# Redesigning a nanobody against the E43 site of a PilZ domain protein

E43 is the most distinctive residue of this site: an acidic side chain in a loop, close to a mostly hydrophobic surface formed by L19, I41, F64, I72 and F88. The target is a PilZ domain-containing protein from Acidobacteriota, a bacterial phylum. Nearby lie the aromatic residues W12 and Y15 and the basic R91. All structures and binding outcomes described here were computed, not measured, and whether any design binds in reality is unknown.

Target sequence: MTMQSPANTRRWPRYPVNLPVSILLCDGPKEKHVSGLGIEISEGGMSLYAGIPLQPGDLTEIEFSQPHHARITAVVRNRTGYWFGLEFISRLLS

The binder was a nanobody, numbered sequentially from its first residue. Every edit below was made in the nanobody.

Starting nanobody, the first incumbent: QVQLVESGGGLVQAGGSLRLSCAASGSISSFNATGWYRQAPGKQRELVAAIFVGVVTIYADSVKGRFTLSRDNAKNTVYLQMNSLKPEDTAVYYCNVSSLGSYWGQGTQVTVSS

In the starting model, CDR2 supplied much of the hydrophobic contact through F52, V53, V55 and I58. CDR1 lay near the target's E43, I72 and L92, and CDR3 reached W12, I89 and S90.

## 1. F31Y/A33W/V53P

This mutant changed two CDR1 residues and one in CDR2. F31 had only grazed the target's L92, A33 had rested against E43, and V53 had sat among I41, F64 and F88. The triple replacement ranked worse, so the incumbent stayed. In the new model the nanobody shifted. W33 reached S42 and E43, but P53 merely brushed L92 and Y31 found no lasting partner. The likely cost was V53's hydrophobic contact, which W33 did not make up for.

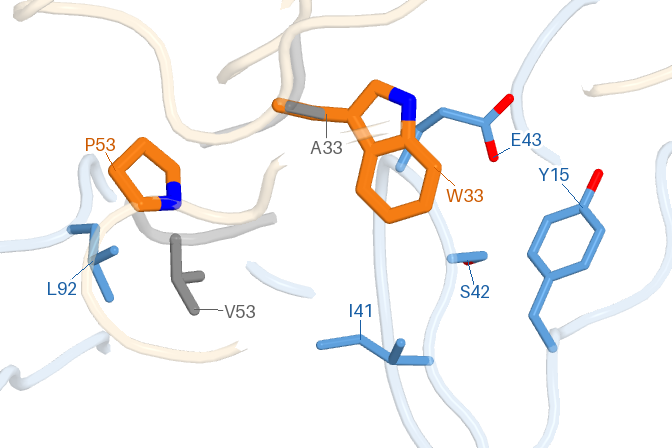
Close-up of V53P and A33W, with the old binder laid onto the new pose, old side chains in gray, new ones in orange, and target residues Y15, I41, S42, E43 and L92 in blue. Dashes in these pictures mark polar contacts in a single prediction; the text counts only contacts that most of the models share.

## 2. V53N/L100S

Both replacements put a small polar side chain where a hydrophobic one had been. V53 (CDR2) had touched the target's I41, F64 and F88, while L100 (CDR3) had covered I89 and S90. The mutant was strongly disfavored by the calculation, and the incumbent was kept. No dependable pose emerged, so new contacts cannot be described. Polar groups probably suit these largely hydrophobic surroundings poorly, though the two effects cannot be separated.

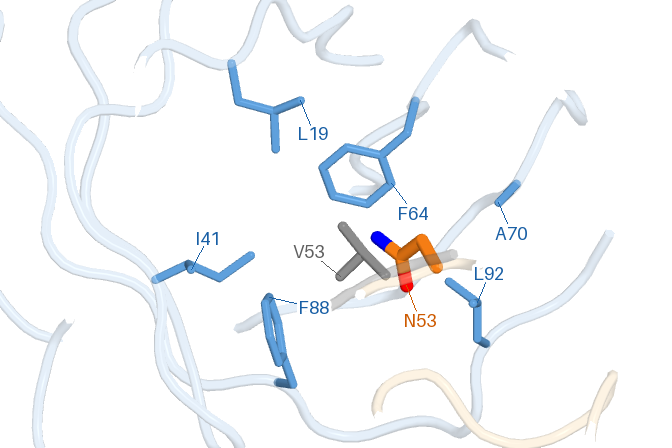
Close-up of V53N, with the variant laid onto the earlier design's pose, near target residues L19, I41, F64, A70, F88 and L92.

## 3. L100F/G101K

In CDR3, L100 again gave up its place against the target's I89 and S90, this time to a larger aromatic residue. Its neighbor G101, which had no lasting target contact, became lysine. The predicted effect was strongly negative, leaving the incumbent in place. The model gave no trustworthy placement for either new side chain. Swapping glycine for a long, charged residue may have disturbed the loop, but F100 was not tested alone.

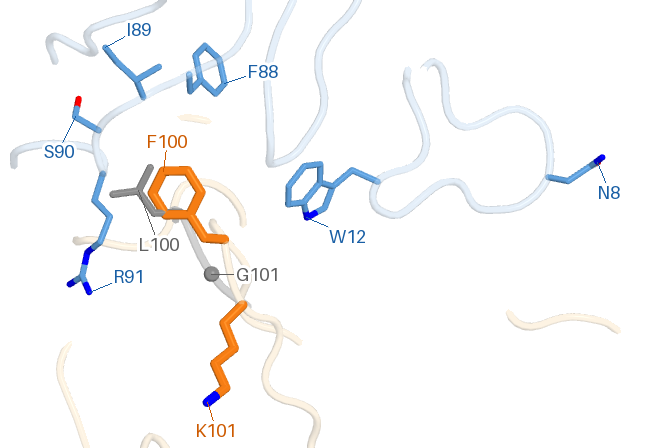
Close-up of L100F and G101K, with target residues N8, W12, F88, I89, S90 and R91.

## 4. F31V/F52Y/S102K

F52 (CDR2) had been a broad hydrophobic contact, touching the target's Y15, I41, S42 and E43. S102 (CDR3) had leaned on W12, and F31 (CDR1) had only skimmed L92. This mutant was expected to be a far weaker binder and was not carried forward. Its interface could not be modelled reliably. One plausible factor is the hydroxyl that F52Y adds to a mainly hydrophobic contact, but the other two replacements may have contributed.

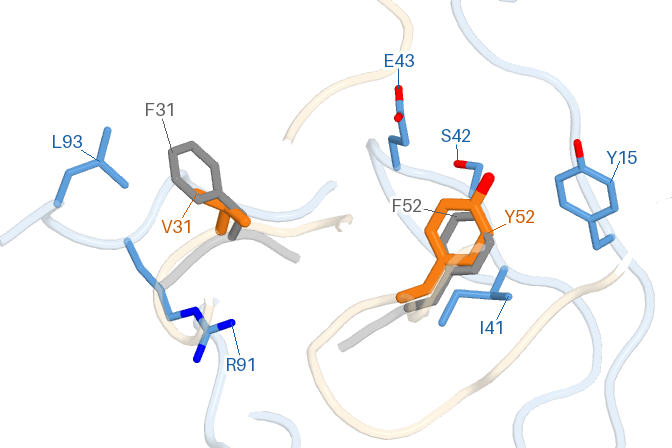
Close-up of F52Y and F31V, with target residues Y15, I41, S42, E43, R91 and L93.

## 5. N32S/V55Q/Y103T

N32 (CDR1) had sat against the target's I72, and V55 (CDR2) had filled a space lined by L19, F64, Q66 and P67. Y103 (CDR3) had no steady contact. Together the replacements were predicted to impair binding severely, and the incumbent stood. The prediction offered no clear arrangement to interpret. Glutamine is larger and more polar than valine, which probably suited the V55 position badly.

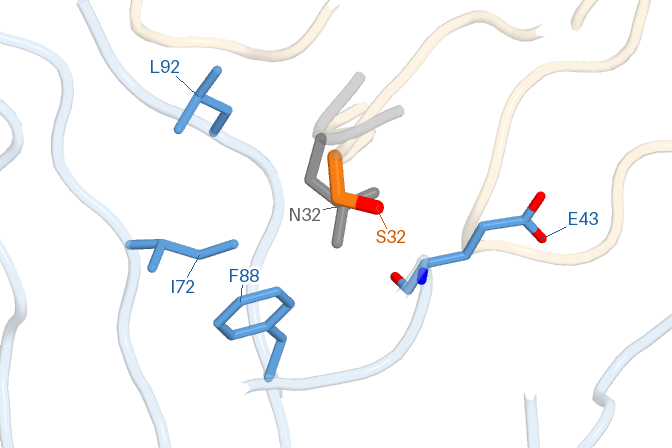
Close-up of N32S, with the variant laid onto the earlier design's pose, near target residues E43, I72, F88 and L92.

## 6. G54P/V55A

This CDR2 mutant trimmed V55, the residue contacting the target's L19, F64, Q66 and P67, down to alanine. It also made G54, which had lightly touched P67 and L92, a proline. It ranked far worse than the incumbent, which remained. Again there was no reliable pose. Alanine offers less hydrophobic surface than valine, and proline is much more rigid than glycine; either could have hurt.

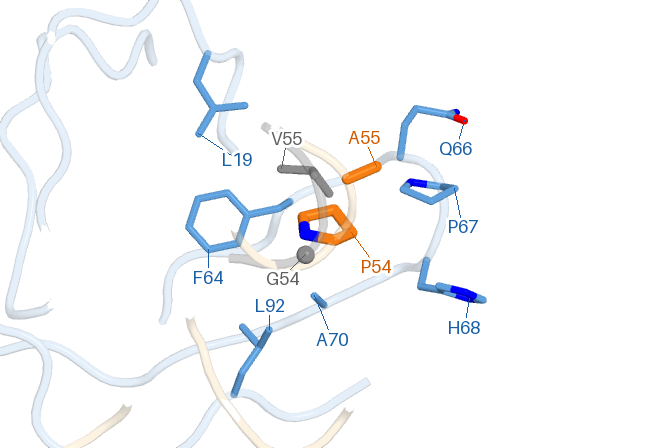
Close-up of V55A and G54P, with the variant laid onto the earlier design's pose, near target residues L19, F64, Q66, P67, H68, A70 and L92.

## 7. S29D/S30N

S29 had made only faint contact with the target's L92 and S94. S30, also in CDR1, had joined its backbone to that of L92 by a hydrogen bond. The predicted effect of replacing both was negligible, and the incumbent was retained. N30 kept the backbone bond, and D29 still grazed L92. Because that bond does not involve the side chain, it probably tolerated the change.

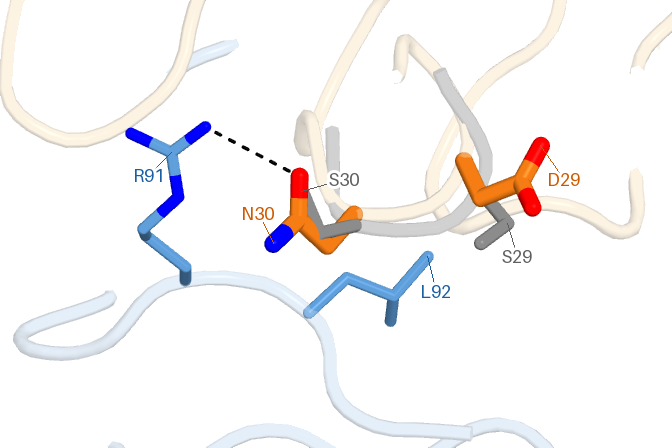
Close-up of S30N and S29D, with target residues R91 and L92.

## 8. A33D/I58Q/G101S

A33 (CDR1) had rested on the target's E43, and I58 (CDR2) had covered Y15; G101 (CDR3) had made no stable contact. The calculation strongly disfavored this mutant, so the incumbent did not change. It yielded no usable view of the new contacts. A33D placed a negative charge near the acidic E43, where repulsion is likely, while I58Q gave up a hydrophobic side chain beside Y15.

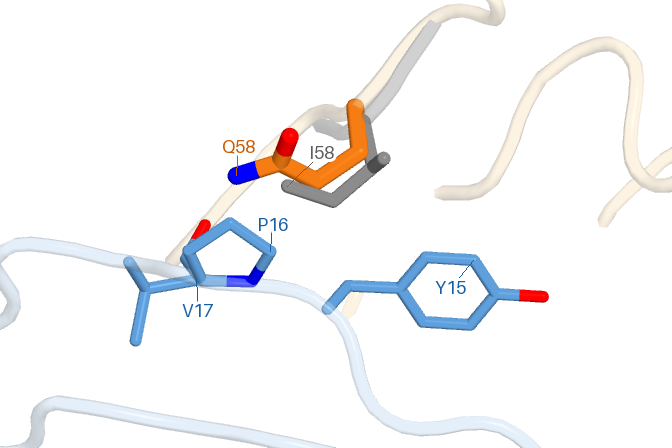
Close-up of I58Q, with the variant laid onto the earlier design's pose, near target residues Y15, P16 and V17.

## 9. F31Y/V56Y/I58K

F31 had barely met the target's L92. In CDR2, V56 had lightly touched V17, L19 and I41, and I58 had lain against Y15. This mutant was predicted to bind much more weakly, and the incumbent held. Its pose was too uncertain to read. The charged lysine probably replaced I58's hydrophobic contact poorly, although V56Y also added considerable bulk.

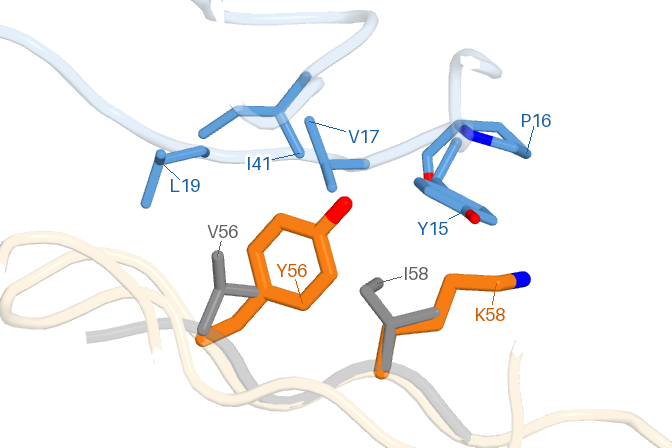
Close-up of V56Y and I58K, with the variant laid onto the earlier design's pose, near target residues Y15, P16, V17, L19 and I41.

## 10. N32V/I58Y

Here CDR1 gained a hydrophobic residue at N32, which had touched the target's I72, and CDR2 an aromatic one at I58, which had touched Y15. The mutant ranked far worse, and the incumbent was unchanged. Without a confident model, the contacts do not explain why. Tyrosine's greater size may have been awkward at position 58, but the result does not show whether V32 helped or hurt.

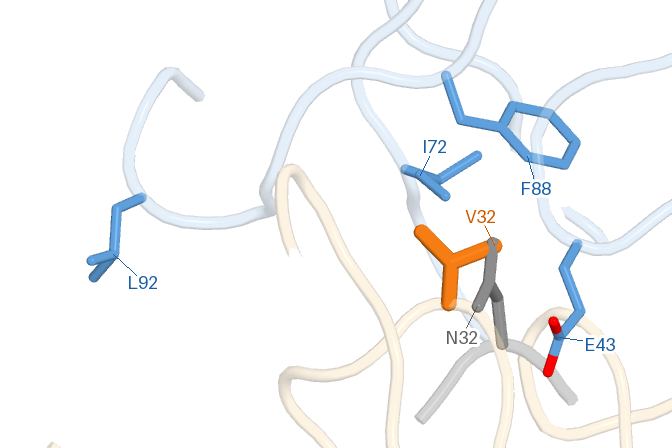
Close-up of N32V, with target residues E43, I72, F88 and L92.

## 11. S30Y/A33R/L100I

S30 had bonded through its backbone to the target's L92, A33 had rested on E43, and L100 had covered I89 and S90. The combined replacement was expected to be a far weaker binder, and the incumbent stayed. Y30 kept the backbone bond and added contact with R91, while R33 formed a salt bridge with E43. However, I100 lost its steady contact, as did Y37 and S98 their contacts with E43. These losses probably outweighed the new charge pairing.

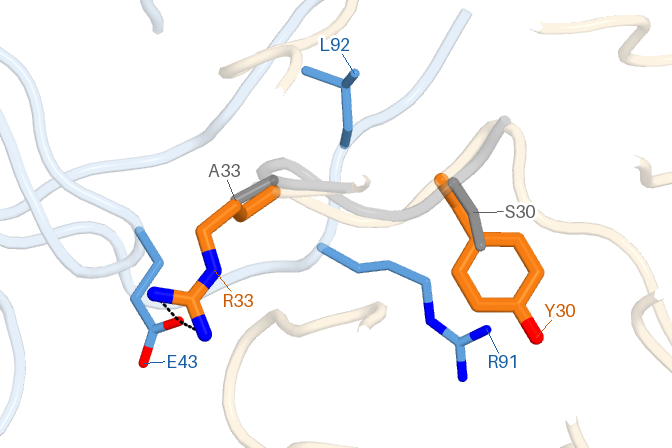
Close-up of S30Y and A33R, with target residues E43, R91 and L92.

## 12. F31Y/A33S/L100F

F31 had only skimmed the target's L92, A33 had lain against E43, and L100 had covered I89 and S90. This mutant was favored by the calculation and became the new incumbent. Y31 formed a hydrogen bond with R91 and lay against it; S33 only grazed E43; F100 extended its contact to F88. Elsewhere, V56 gained contact with V17. Tyrosine's polar, aromatic character plausibly suited R91, but no single replacement can be credited.

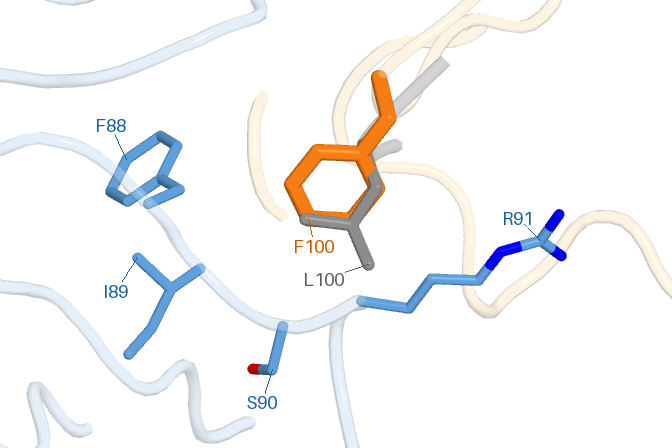
Close-up of L100F, with target residues F88, I89, S90 and R91.

## 13. N32I/F100L

In the incumbent, the N32 side chain formed a hydrogen bond with the backbone of the target's E43, and F100 touched F88, I89 and S90. Replacing both, with position 100 returning to leucine, was predicted to improve binding, so this mutant became the incumbent. I32 now contacted E43, I72 and F88, while L100 kept I89 and S90. V53 also gained L92. A hydrophobic residue plausibly suits I72 and F88, though the separate contributions are unknown.

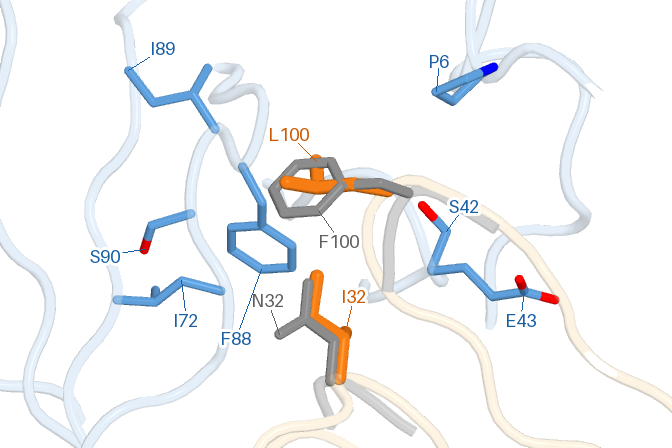
Close-up of N32I and F100L, with target residues P6, S42, E43, I72, F88, I89 and S90.

## 14. S30I/Y31D

Both CDR1 residues had been hydrogen bonding to the target's R91 and resting against it, and S30 also held its backbone bond to L92. The predicted effect of replacing them was strongly negative, and the incumbent survived. No settled pose was available. Isoleucine cannot supply a side-chain hydrogen bond, and aspartate, despite a charge opposite to that of R91, lacks tyrosine's aromatic surface. Either loss may have mattered.

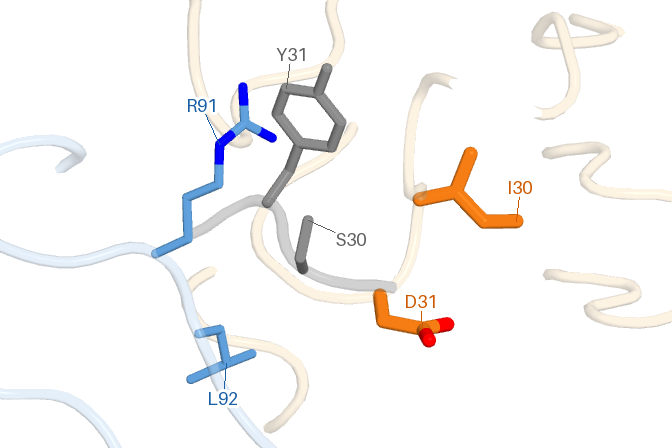
Close-up of S30I and Y31D, with the variant laid onto the earlier design's pose, near target residues R91 and L92.

## 15. F52M/I58E

These CDR2 replacements affected F52, in contact with the target's Y15, I41, S42 and E43, and I58, in contact with Y15. The mutant was predicted to impair binding severely and was set aside in favor of the incumbent. Its new contacts could not be resolved. Methionine is hydrophobic but not aromatic, and glutamate brings charge to a hydrophobic contact; the second change seems the harsher, but neither was isolated.

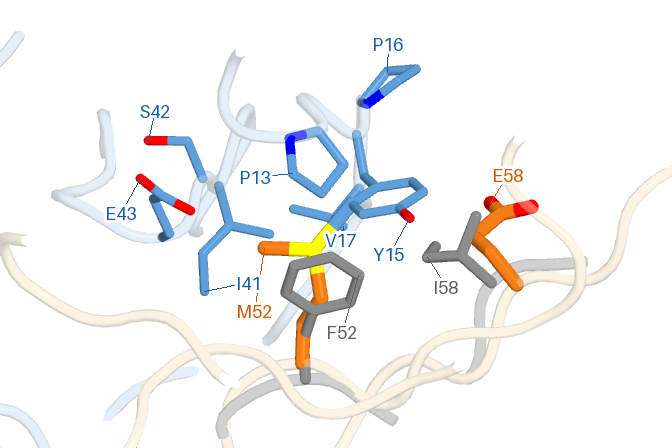
Close-up of F52M and I58E, with target residues P13, Y15, P16, V17, I41, S42 and E43.

## 16. S30Y/I32Y/G54N

S30 had bonded to the target's R91 and L92, I32 had covered E43, I72 and F88, and G54 had grazed P67, H68 and L92. This mutant ranked far worse, and the incumbent remained. Yet contacts increased: Y32 also reached G44, S90 and R91 and bonded to the backbones of F88 and S90, while N54 rested on L92. Y30 kept the L92 bond but lost the hydrogen bond to R91. The contacts do not adequately explain so large a drop.

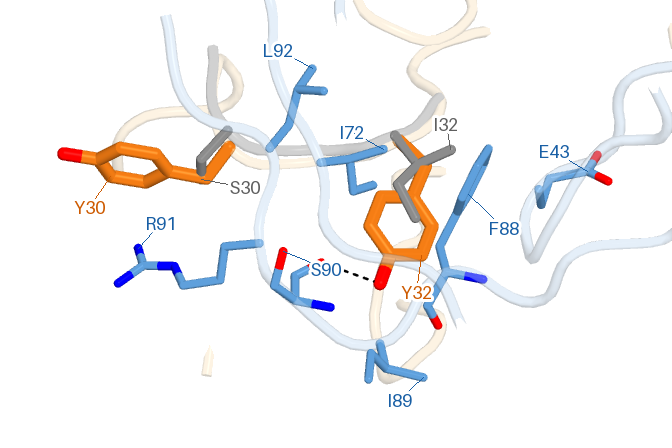
Close-up of I32Y and S30Y, with target residues E43, I72, F88, I89, S90, R91 and L92.

## 17. F52L/V55L

F52 had spanned the target's Y15, I41, S42 and E43, while V55 had touched L19, F64, Q66 and P67. Making both leucine was strongly disfavored by the calculation, so the incumbent was kept. The modelled interface was not dependable. Since leucine is also hydrophobic, greasiness alone was apparently insufficient; the lost aromatic ring at 52 or the added bulk at 55 may have mattered.

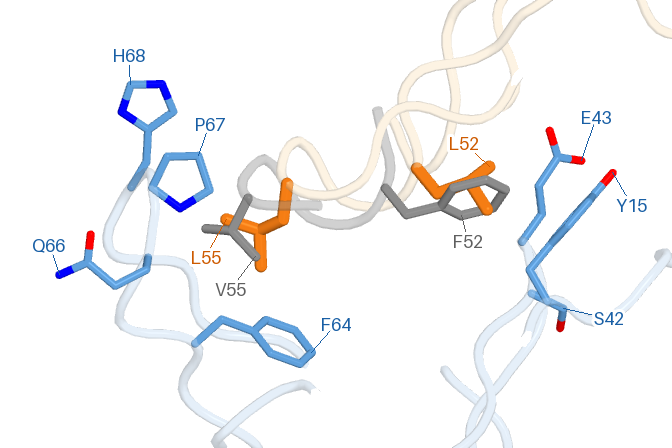
Close-up of F52L and V55L, with target residues Y15, S42, E43, F64, Q66, P67 and H68.

## The final design

The best design was the mutant from trial 13, which differed from the start by F31Y/N32I/A33S. It was predicted to bind far better than the starting nanobody, with a confidently modelled interface.

Final nanobody sequence: QVQLVESGGGLVQAGGSLRLSCAASGSISSYISTGWYRQAPGKQRELVAAIFVGVVTIYADSVKGRFTLSRDNAKNTVYLQMNSLKPEDTAVYYCNVSSLGSYWGQGTQVTVSS

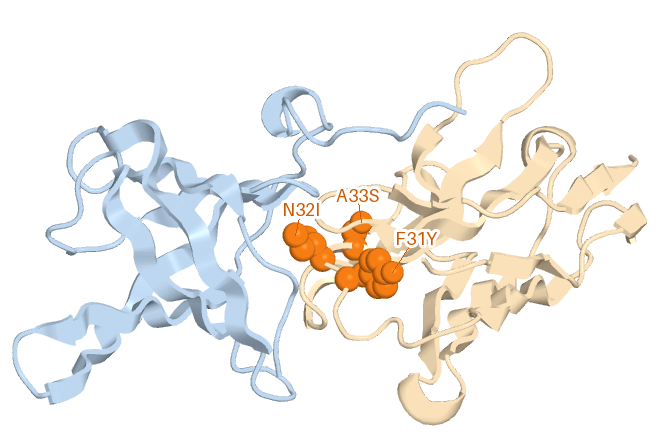
The whole final complex, with the target in pale blue, the binder in pale orange, and the side chains that differ from the start shown as orange spheres.

## What this target wants from a binder

The predictions favored a hydrophobic CDR2 surface. F52 faced the target's Y15, I41, S42 and E43; tyrosine, methionine and leucine all appeared in failed mutants. V55 met L19, F64, Q66 and P67, where glutamine, alanine and leucine fared no better. V53 and I58 also appeared best left hydrophobic, avoiding polar or charged residues. All these losses came in combinations, so the cost of each replacement remains uncertain.

In CDR1, the backbone bond from position 30 to L92 persisted with several side chains, but serine also bonded to R91 in the final model. Y31 offered R91 a polar, aromatic partner, although F31Y also occurred in losing mutants. Isoleucine at 32 suited I72 and F88 in the final design; the failures containing valine or tyrosine there advise caution about close substitutes. At 33, small serine was compatible with improvement, whereas mutants with tryptophan, aspartate or arginine ranked worse, even when arginine paired with E43.

In CDR3, L100 covered I89 and S90. Phenylalanine appeared in both a better and a worse mutant, so it was not excluded, while serine and isoleucine appeared only in losing ones. S98 and S102 offered E43 hydrogen bonds, and S102 also touched W12. The broad lesson is to preserve the hydrophobic contacts, place polar groups near E43 and R91, and not expect one added charge or extra contacts to rescue a disrupted interface.